# Design review: a minibinder for a DjlA N-terminal domain protein

The target is a co-chaperone DjlA N-terminal domain-containing protein from Chromatiaceae.

Target sequence: MSTLELTPYPDNSAEALLRVITLFIVSDGEVADGEVEILDDLGVFETLGVDHNRFAEVFDAYCDDLIAHAGTSRYVGLNDLEWIDAVLAPVTEVSRRRMLARVLLLVARADGHFADSELAIYRRILERWEIDLDSLAEAD

Starting binder sequence: NDESKKEIAKLFSEIFEYLFELLDKLEELLEEADDENKEKIKRIIRRIRRALSALADAYLDFLEKIEKEEAEERRRRQ

In silico complex, binder last:
């Protein structure tokens, strides 16, 4: 039943990738204003072929799914590895995994460095997606 | 040059992995620690997290630098 608490997106879809970004930016329970501007400045929406309205829809669906998963609280399950793994699972292509690994570093820098929760999630991403960080220096 | 860039990227990757492993061990120790040692371990964890943030920032600077250098070289060859 755990996977039924997530909105179903096709594997490697723009929505699946945007949800990983959403997981990352809401992980500490504080959402900074301007996250949409950061993603737009980084070219994420253009790369994925979506607009910021679609991101808002993915963001809202994620928050609803998280509330349904966590019960009555808007509790972010940062140590809930099953939840995190379920969010990561639809992203299977190596190129999309590497792109997100780079994008998330840029988001963390724009926010003023890694929050503790962002670091924990980033580390899980590297493990689950089997990313060696040196691969980010290789040609696209 | 390309060989030096790969060596620097590998060094960054190895340092990240080392610090992640150290955090794992410290978090395990934290679960078993008494009150006094818990606070000491928490301080060490915070310093390592700050180091990881600084390392990530430095790695991004490195990646941006090599991308700029490659773009400049392409322009000069034209």
């Amino acid at each position: 039943m755990s996977t039924l608490e997530l909105t179903p997106y096709p594997d490697n879809s723009a929505e699946a990738l945007l949800r990983v970004i959403t997981l990352f930016i809401v992980s500490d329970g504080e959402v900074a204003d301007g996250e949409v501007e950061i993603l737009d400045d980084l070219g994420v929406f253009e790369t994925l072929g979506v607009d910021h309205n679609r991101f808002a829809e993915v963001f809202d669906a994620y928050c609803d799914d998280l509330i349904a998963h966590a019960g009555t609280s808007r509790y972010v399950g940062l140590n809930d590895l099953e939840w995190i793994d379920a969010v990561l699972a639809p992203v299977t292509e190596v190129s999309r995994r590497r792109m997100l690994a780079r994008v998330l570093l840029l988001v963390a820098r724009a926010d003023g460095h890694f929050a503790d929760s962002e670091l924990a999630i980033y580390r899980r991403i590297l493990e689950r997606w089997e990313i060696d960080l040196d691969s980010l220096a290789e040609a696209d | 040059n390309d060989e030096s860039k790969k060596e620097i990227a590998k060094l960054f990757s190895e340092i990240f992995e080392y610090l992640f492993e150290l955090l794992d061990k410290l978090e395990e120790l934290l679960e078993e620690a008494d009150d006094e040692n818990k606070e000491k371990i928490k301080r060490i964890i915070r310093r390592i997290r700050r180091a990881l943030s600084a390392l990530a920032d430095a790695y991004l600077d490195f990646l941006e630098k090599i991308e700029k250098e490659e773009a400049e070289e392409r322009r000069r060859r034209q």

All structures and changes in binding described here come from computation, and none has been measured.

## A9K, F20E and L52I

The first design makes three substitutions in the binder. Ala9 and Phe20, on its first helix, rest against the target's Asp134 and Arg123 respectively, and Phe20 also makes a backbone hydrogen bond to that arginine. Leu52, on the second helix, lies against the target's Leu119.

The combination is predicted to destabilize the complex greatly, so the starting design remains the running best. No reliable binding arrangement emerges. Replacing an aromatic ring with a charged group probably removes useful packing, although either of the other substitutions could share the blame.

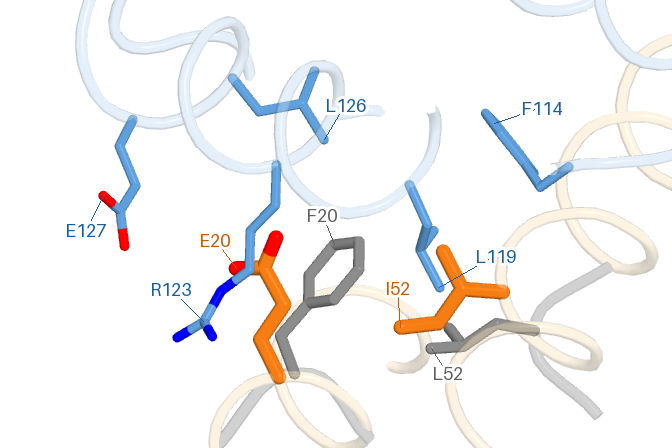
F20E and L52I overlaid on the starting pose near the target's Phe114, Leu119, Arg123 and Leu126, with old side chains in gray, new ones in orange and target residues in blue. Throughout, dashed lines are the polar contacts of just the one model drawn; the description keeps to bonds found in a majority of the models.

## K10N, F16M and E64D

In the binder, Lys10 only grazes the target's Asp134, Phe16 sits against its Leu133, and Glu64 forms a salt bridge with its Arg109.

This design ranks far worse than the running best, and its position on the target is uncertain. Methionine lacks the flat face of phenylalanine, and aspartate holds its charge one carbon closer to the backbone than glutamate. Either difference could matter, but their effects cannot be separated here.

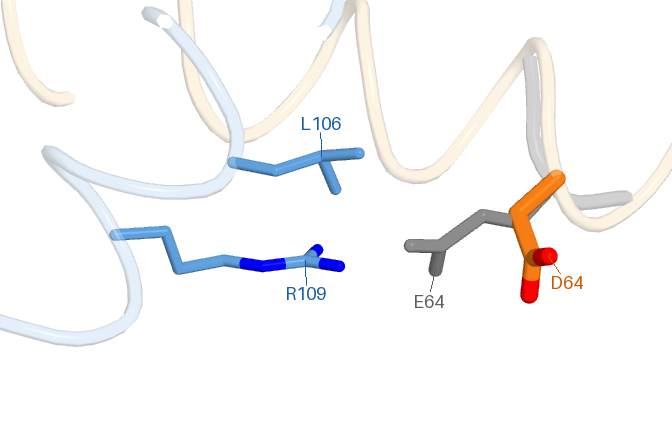
E64D overlaid on the starting pose, beside the target's Leu106 and Arg109.

## A56S

Ala56, on the binder's second helix, presses its methyl group against the target's Phe114. Serine adds a hydroxyl.

The predicted effect is large and positive, and A56S is carried forward in the new running best. Ser56 makes only light contact with the target's Leu105 and Phe114, while the binder's Asp57 loses its salt bridge to Arg109. These contacts do not explain the gain, though it clearly belongs to this one substitution.

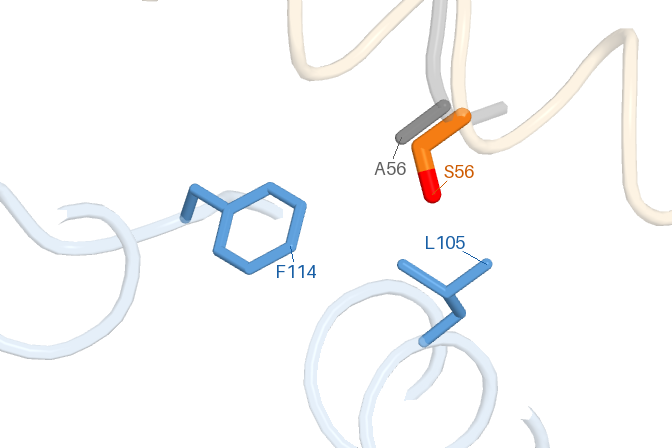
A56S with the target's Leu105 and Phe114.

## F62L

The binder's Phe62 is at the margin of the interface, just brushing the target's Ala137. Leucine keeps the position hydrophobic but makes it smaller.

The result is expected to be a much weaker binder than the running best, with no dependable placement on the target. So faint a contact hardly accounts for the loss. The ring may instead help hold the binder's own helices in shape.

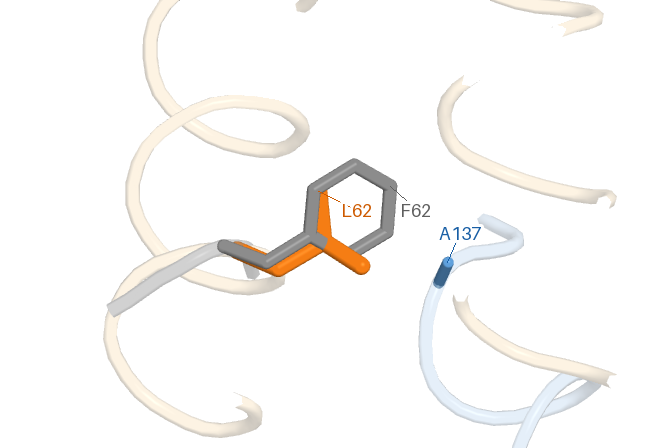
F62L next to the target's Ala137.

## R49Y

Arg49 of the binder lies against the target's Asp116 and forms a salt bridge with it. Tyrosine exchanges the positive charge for an aromatic ring.

On its own, R49Y is predicted to destabilize the complex severely, and it is set aside. The binder no longer docks convincingly. A plausible reading is that, in this particular sequence, the ring cannot make up for the lost charge pair.

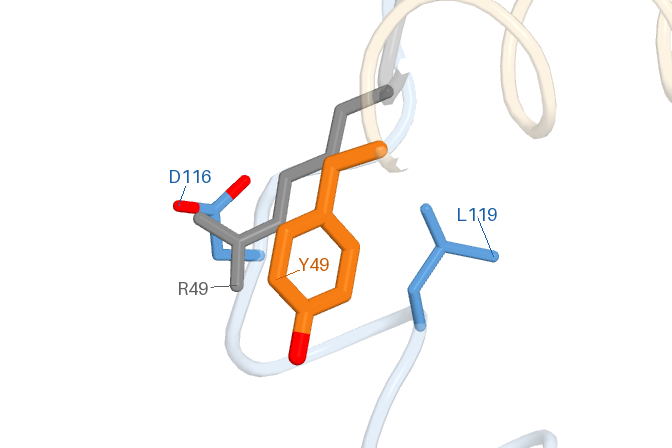
R49Y with the target's Asp116 and Leu119.

## L63H

The binder's Leu63 nestles against Leu136 and Ala137, near the target's C terminus. This design puts histidine there.

It ranks far below the running best and yields no trustworthy pose. Both target partners are nonpolar, so the likely cost is placing a polar ring where an aliphatic side chain fits without needing hydrogen-bond partners.

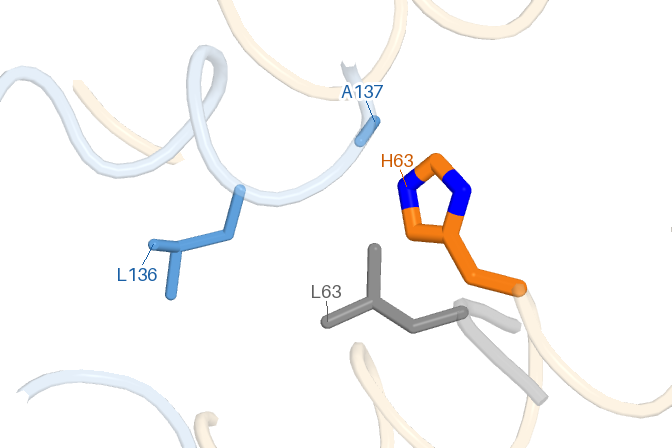
L63H overlaid on the running best's pose, with the target's Leu136 and Ala137.

## F20W

In the running best, the binder's Phe20 covers the target's Arg123 and Leu126 and makes the backbone hydrogen bond to Arg123. Tryptophan offers a larger ring system.

The predicted effect is essentially neutral, and the running best is unchanged. Trp20 touches the same two residues but lacks the hydrogen bond. Elsewhere, the binder's Arg49 gains contact with Leu119, and Ser56 settles against Phe114. The site appears to have room for a bigger aromatic group without rewarding size alone.

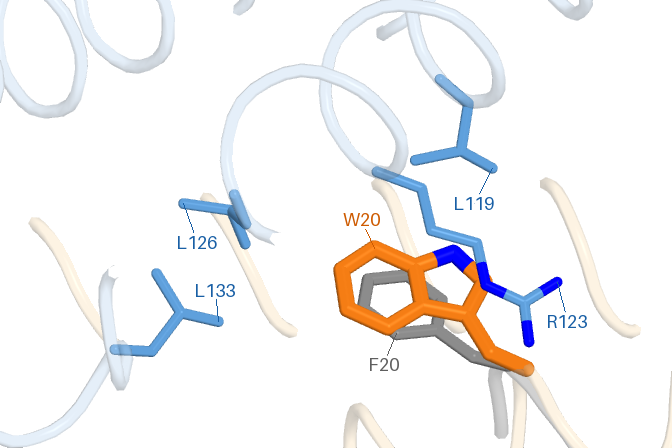
F20W among the target's Leu119, Arg123, Leu126 and Leu133.

## S13N, F20Y and D61N

The binder's Ser13 touches the target's Leu133 and Asp134, Phe20 lies on Arg123 and Leu126, and Asp61 pairs with Arg109.

With all three replaced, the design is expected to be a far weaker binder and is dropped. Its docking is unresolved. Asparagine at 61 cannot form the salt bridge, asparagine at 13 may crowd a close approach, and tyrosine adds a hydroxyl near a nonpolar patch. Since tryptophan fits at 20, ring size alone is an unlikely cause.

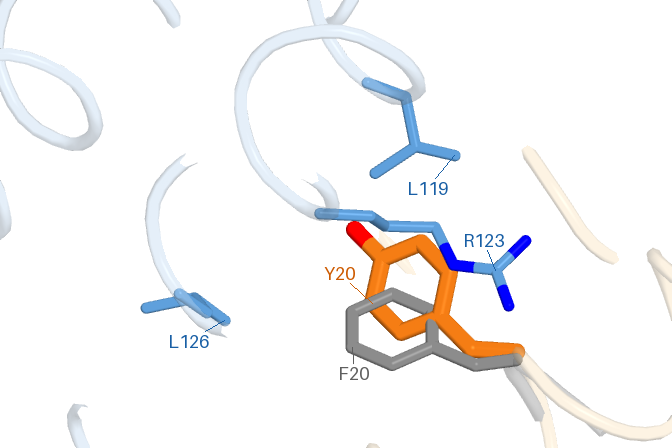
F20Y overlaid on the running best's pose, near the target's Leu119, Arg123 and Leu126.

## F20V, L60I and E67V

Three β-branched residues enter the binder together. They replace Phe20, which covers the target's Arg123 and Leu126; Leu60, which contacts Leu105, Leu106 and Arg109; and Glu67, which forms a salt bridge with Arg102.

The predicted effect is strongly negative, and none is retained. No credible complex is obtained. Losing both an aromatic contact and a charge pair could be enough, so this design says little about whether position 60 accepts branching.

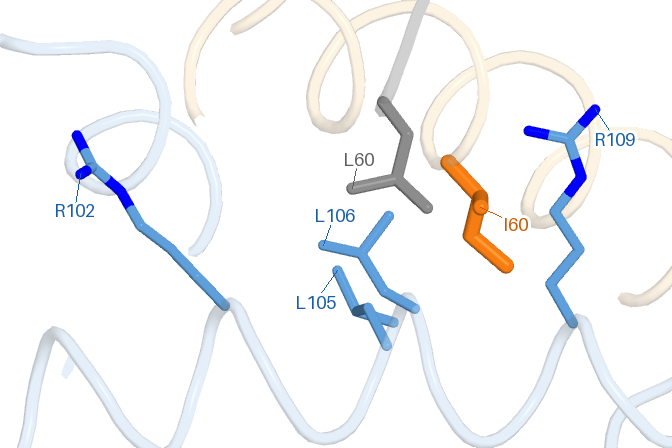
L60I with the target's Arg102, Leu105, Leu106 and Arg109.

## L60M, D61Y and E64Q

All three binder positions meet the target's Arg109. Leu60 lies against it and against Leu105 and Leu106, while Asp61 and Glu64 each form a salt bridge with it.

Against the running best, this design ranks much worse and finds no well-defined pose. Removing both carboxylates from around one arginine is the most natural explanation, although the contribution of methionine remains unknown.

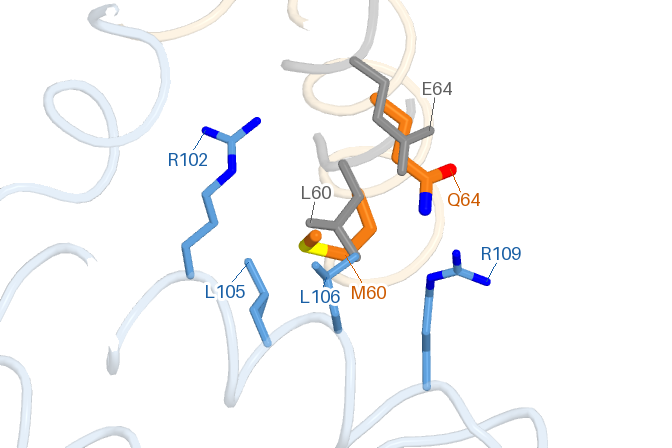
L60M and E64Q facing the target's Arg102, Leu105, Leu106 and Arg109.

## F20W, R49Y, E67D and E70R

Two earlier substitutions return alongside two new ones. Beforehand, the binder's Phe20 lies on the target's Arg123 and Leu126, Arg49 pairs with Asp116, Glu67 pairs with Arg102, and Glu70 scarcely reaches Ala139.

Together they are predicted to stabilize the complex, and all four join A56S in the running best. Trp20 keeps the packing of phenylalanine without its hydrogen bond, Tyr49 lies against Asp116 and Leu119, and Asp67 preserves the bridge to Arg102. Arg70 rests on Ala139 and hydrogen bonds to the backbone of Ala137. Elsewhere in the binder, Ser56 gains packing with Phe114, Asp57 regains its bridge to Arg109, and Tyr59 loses contact with Leu136.

The new hold on the target's tail may offset the salt bridge lost at 49, but no single substitution can take the credit. Given how poorly R49Y fares alone, its effect seems to depend on the rest of the sequence.

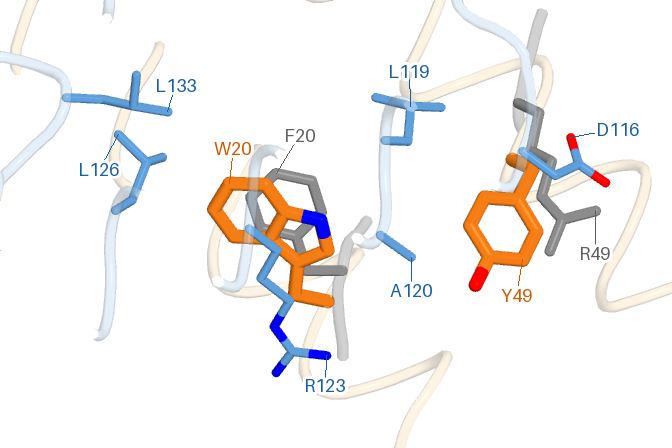
F20W and R49Y with the target's Asp116, Leu119, Arg123 and Leu126.

## L52V

The binder's Leu52 contacts the target's Leu119. Valine is one carbon shorter and branches nearer the backbone.

This design is expected to be a weaker binder, so leucine stays. Val52 still reaches Leu119, and the binder's Ser53 picks up a contact with His113, but the Asp57 bridge to Arg109 disappears. Valine probably fills the space less well, and it is also less favorable in a helix.

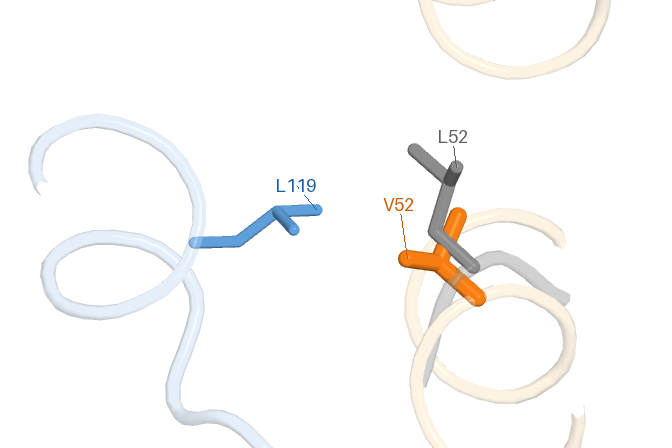
L52V beside the target's Leu119.

## Y49V, S56L and R70V

In the running best, Tyr49 touches the target's Asp116 and Leu119, Ser56 touches Phe114, and Arg70 engages Ala139 and the backbone of Ala137. Each becomes aliphatic.

The design ranks worse and is not kept. Val49 retains both partners, and Leu56 spreads across Leu105, Phe114, Tyr122 and Leu133, but Val70 has no lasting contact. The first helix also repacks: Trp20 trades Leu126 for Leu119 and Ala120, while Phe16 reaches Leu126. The bulk at 56 may displace the binder, or the lost hydrogen bond at 70 may dominate. Either way, broader hydrophobic contact does not guarantee a better prediction.

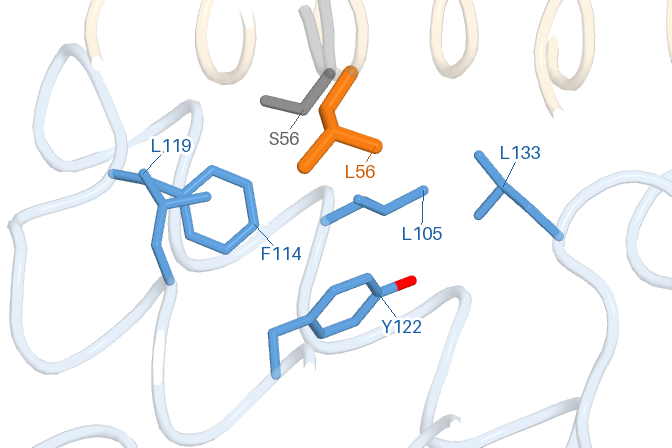
S56L among the target's Leu105, Phe114, Tyr122 and Leu133.

## L63K

The binder's Leu63 now contacts the target's Arg102 as well as Leu136 and Ala137. Lysine introduces a long side chain with a positive tip.

A large destabilization of the complex is predicted, with no reliable pose, and Leu63 is retained. The charge would sit near both nonpolar residues and an arginine. Together with the histidine result, this suggests that the position needs a hydrophobic side chain.

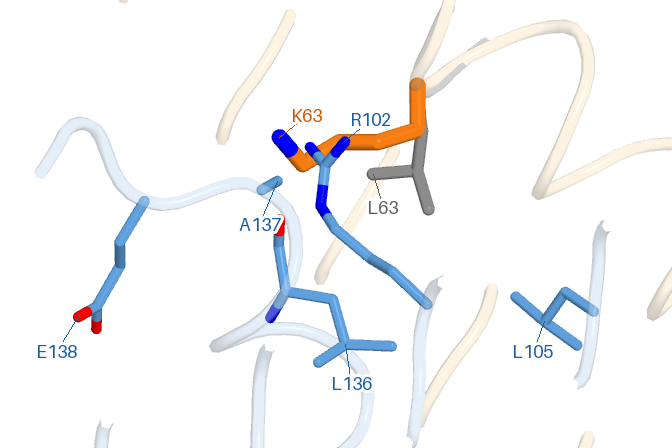
L63K overlaid on the running best's pose, near the target's Arg102, Leu105, Leu136 and Ala137.

## I15G, D35G and L60V

Neither Ile15 nor Asp35 of the binder has a persistent contact with the target. Leu60 lies against the target's Leu105, Leu106 and Arg109.

The predicted effect is positive, and all three substitutions enter the running best. The glycines also stay clear of the target. Val60 keeps Leu105 and Arg109 but gives up Leu106, which the binder's Glu64 now touches, and Asp57 loses its salt bridge. A smaller residue at 60 may let the helix settle differently. The glycines could also act through the binder's fold, so valine cannot be credited alone, and since glycine usually weakens helices, that fold deserves an experimental check.

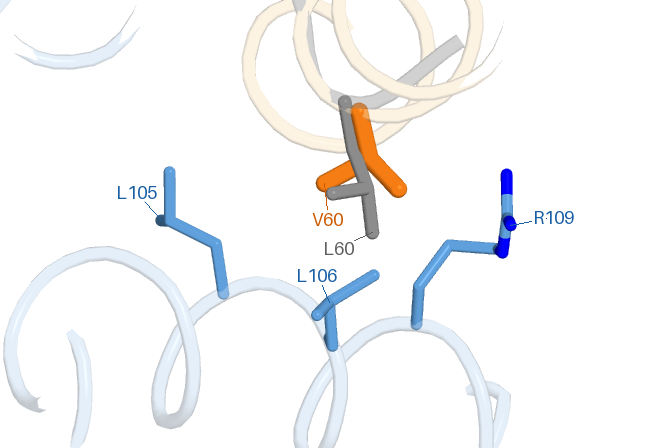
L60V with the target's Leu105, Leu106 and Arg109.

## E21Q, L52A and D67S

The binder's Glu21 makes glancing contact with the target's Arg123, Leu52 lies on Leu119, and Asp67 forms the salt bridge with Arg102.

This design ranks far worse, leaving the running best as it is. Gln21 and Ser67 make no sustained contact, and Ala52 only skims Phe114 and Leu119. Trp20 gains contact with Leu119, while Leu63 loses Arg102. Thinner packing at 52, consistent with the valine result, and the missing salt bridge probably both contribute.

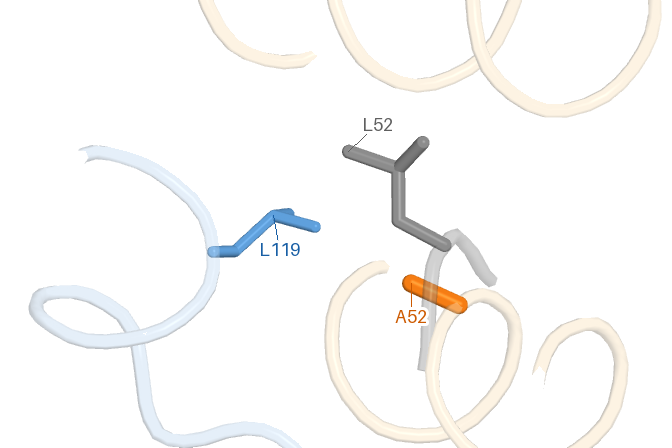
L52A beside the target's Leu119.

## The best design

The best design overall carries I15G, F20W, D35G, R49Y, A56S, L60V, E67D and E70R. It ranks far better than the starting design, and its interface is predicted with confidence.

Final binder sequence: NDESKKEIAKLFSEGFEYLWELLDKLEELLEEADGENKEKIKRIIRRIYRALSALSDAYVDFLEKIDKERAEERRRRQ

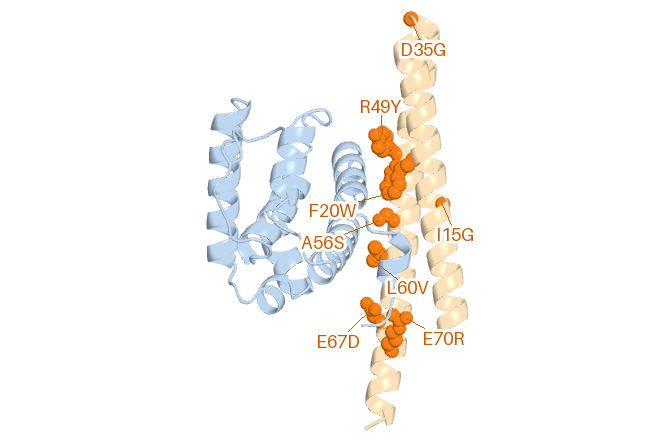
The whole final complex, with the target in pale blue, the binder in pale orange and side chains that differ from the start as orange spheres.

## What this target wants from a binder

The predictions favor a largely hydrophobic center with charged partners around it. On the binder's second helix, keep Leu52 against the target's Leu119 and Leu63 against Leu136 and Ala137. Position 56, facing Phe114, does best with serine, the only substitution that improves the ranking by itself. Valine is accommodated at 60, and Tyr59 covers Leu105 and Leu133 while hydrogen bonding to the latter's backbone. On the first helix, the best design has Phe16 on Leu133, and either phenylalanine or tryptophan suits position 20, over Arg123 and Leu126.

The target's arginines appear to want acidic partners: binder positions 61 and 64 for Arg109, 67 for Arg102, and 24 for Arg123. This evidence comes from combined substitutions and modelled contacts, and the Asp57 bridge looks dispensable. Arg70 reaches the target's tail, while Arg50 pairs with the target's Asp116 and hydrogen bonds to the Phe114 backbone in the best design.

The predictions argue against polar or positive residues at 63, shortening Leu52, replacing Phe62 with leucine, and stripping the acids around Arg109. They support tyrosine at 49 only in combination with other substitutions.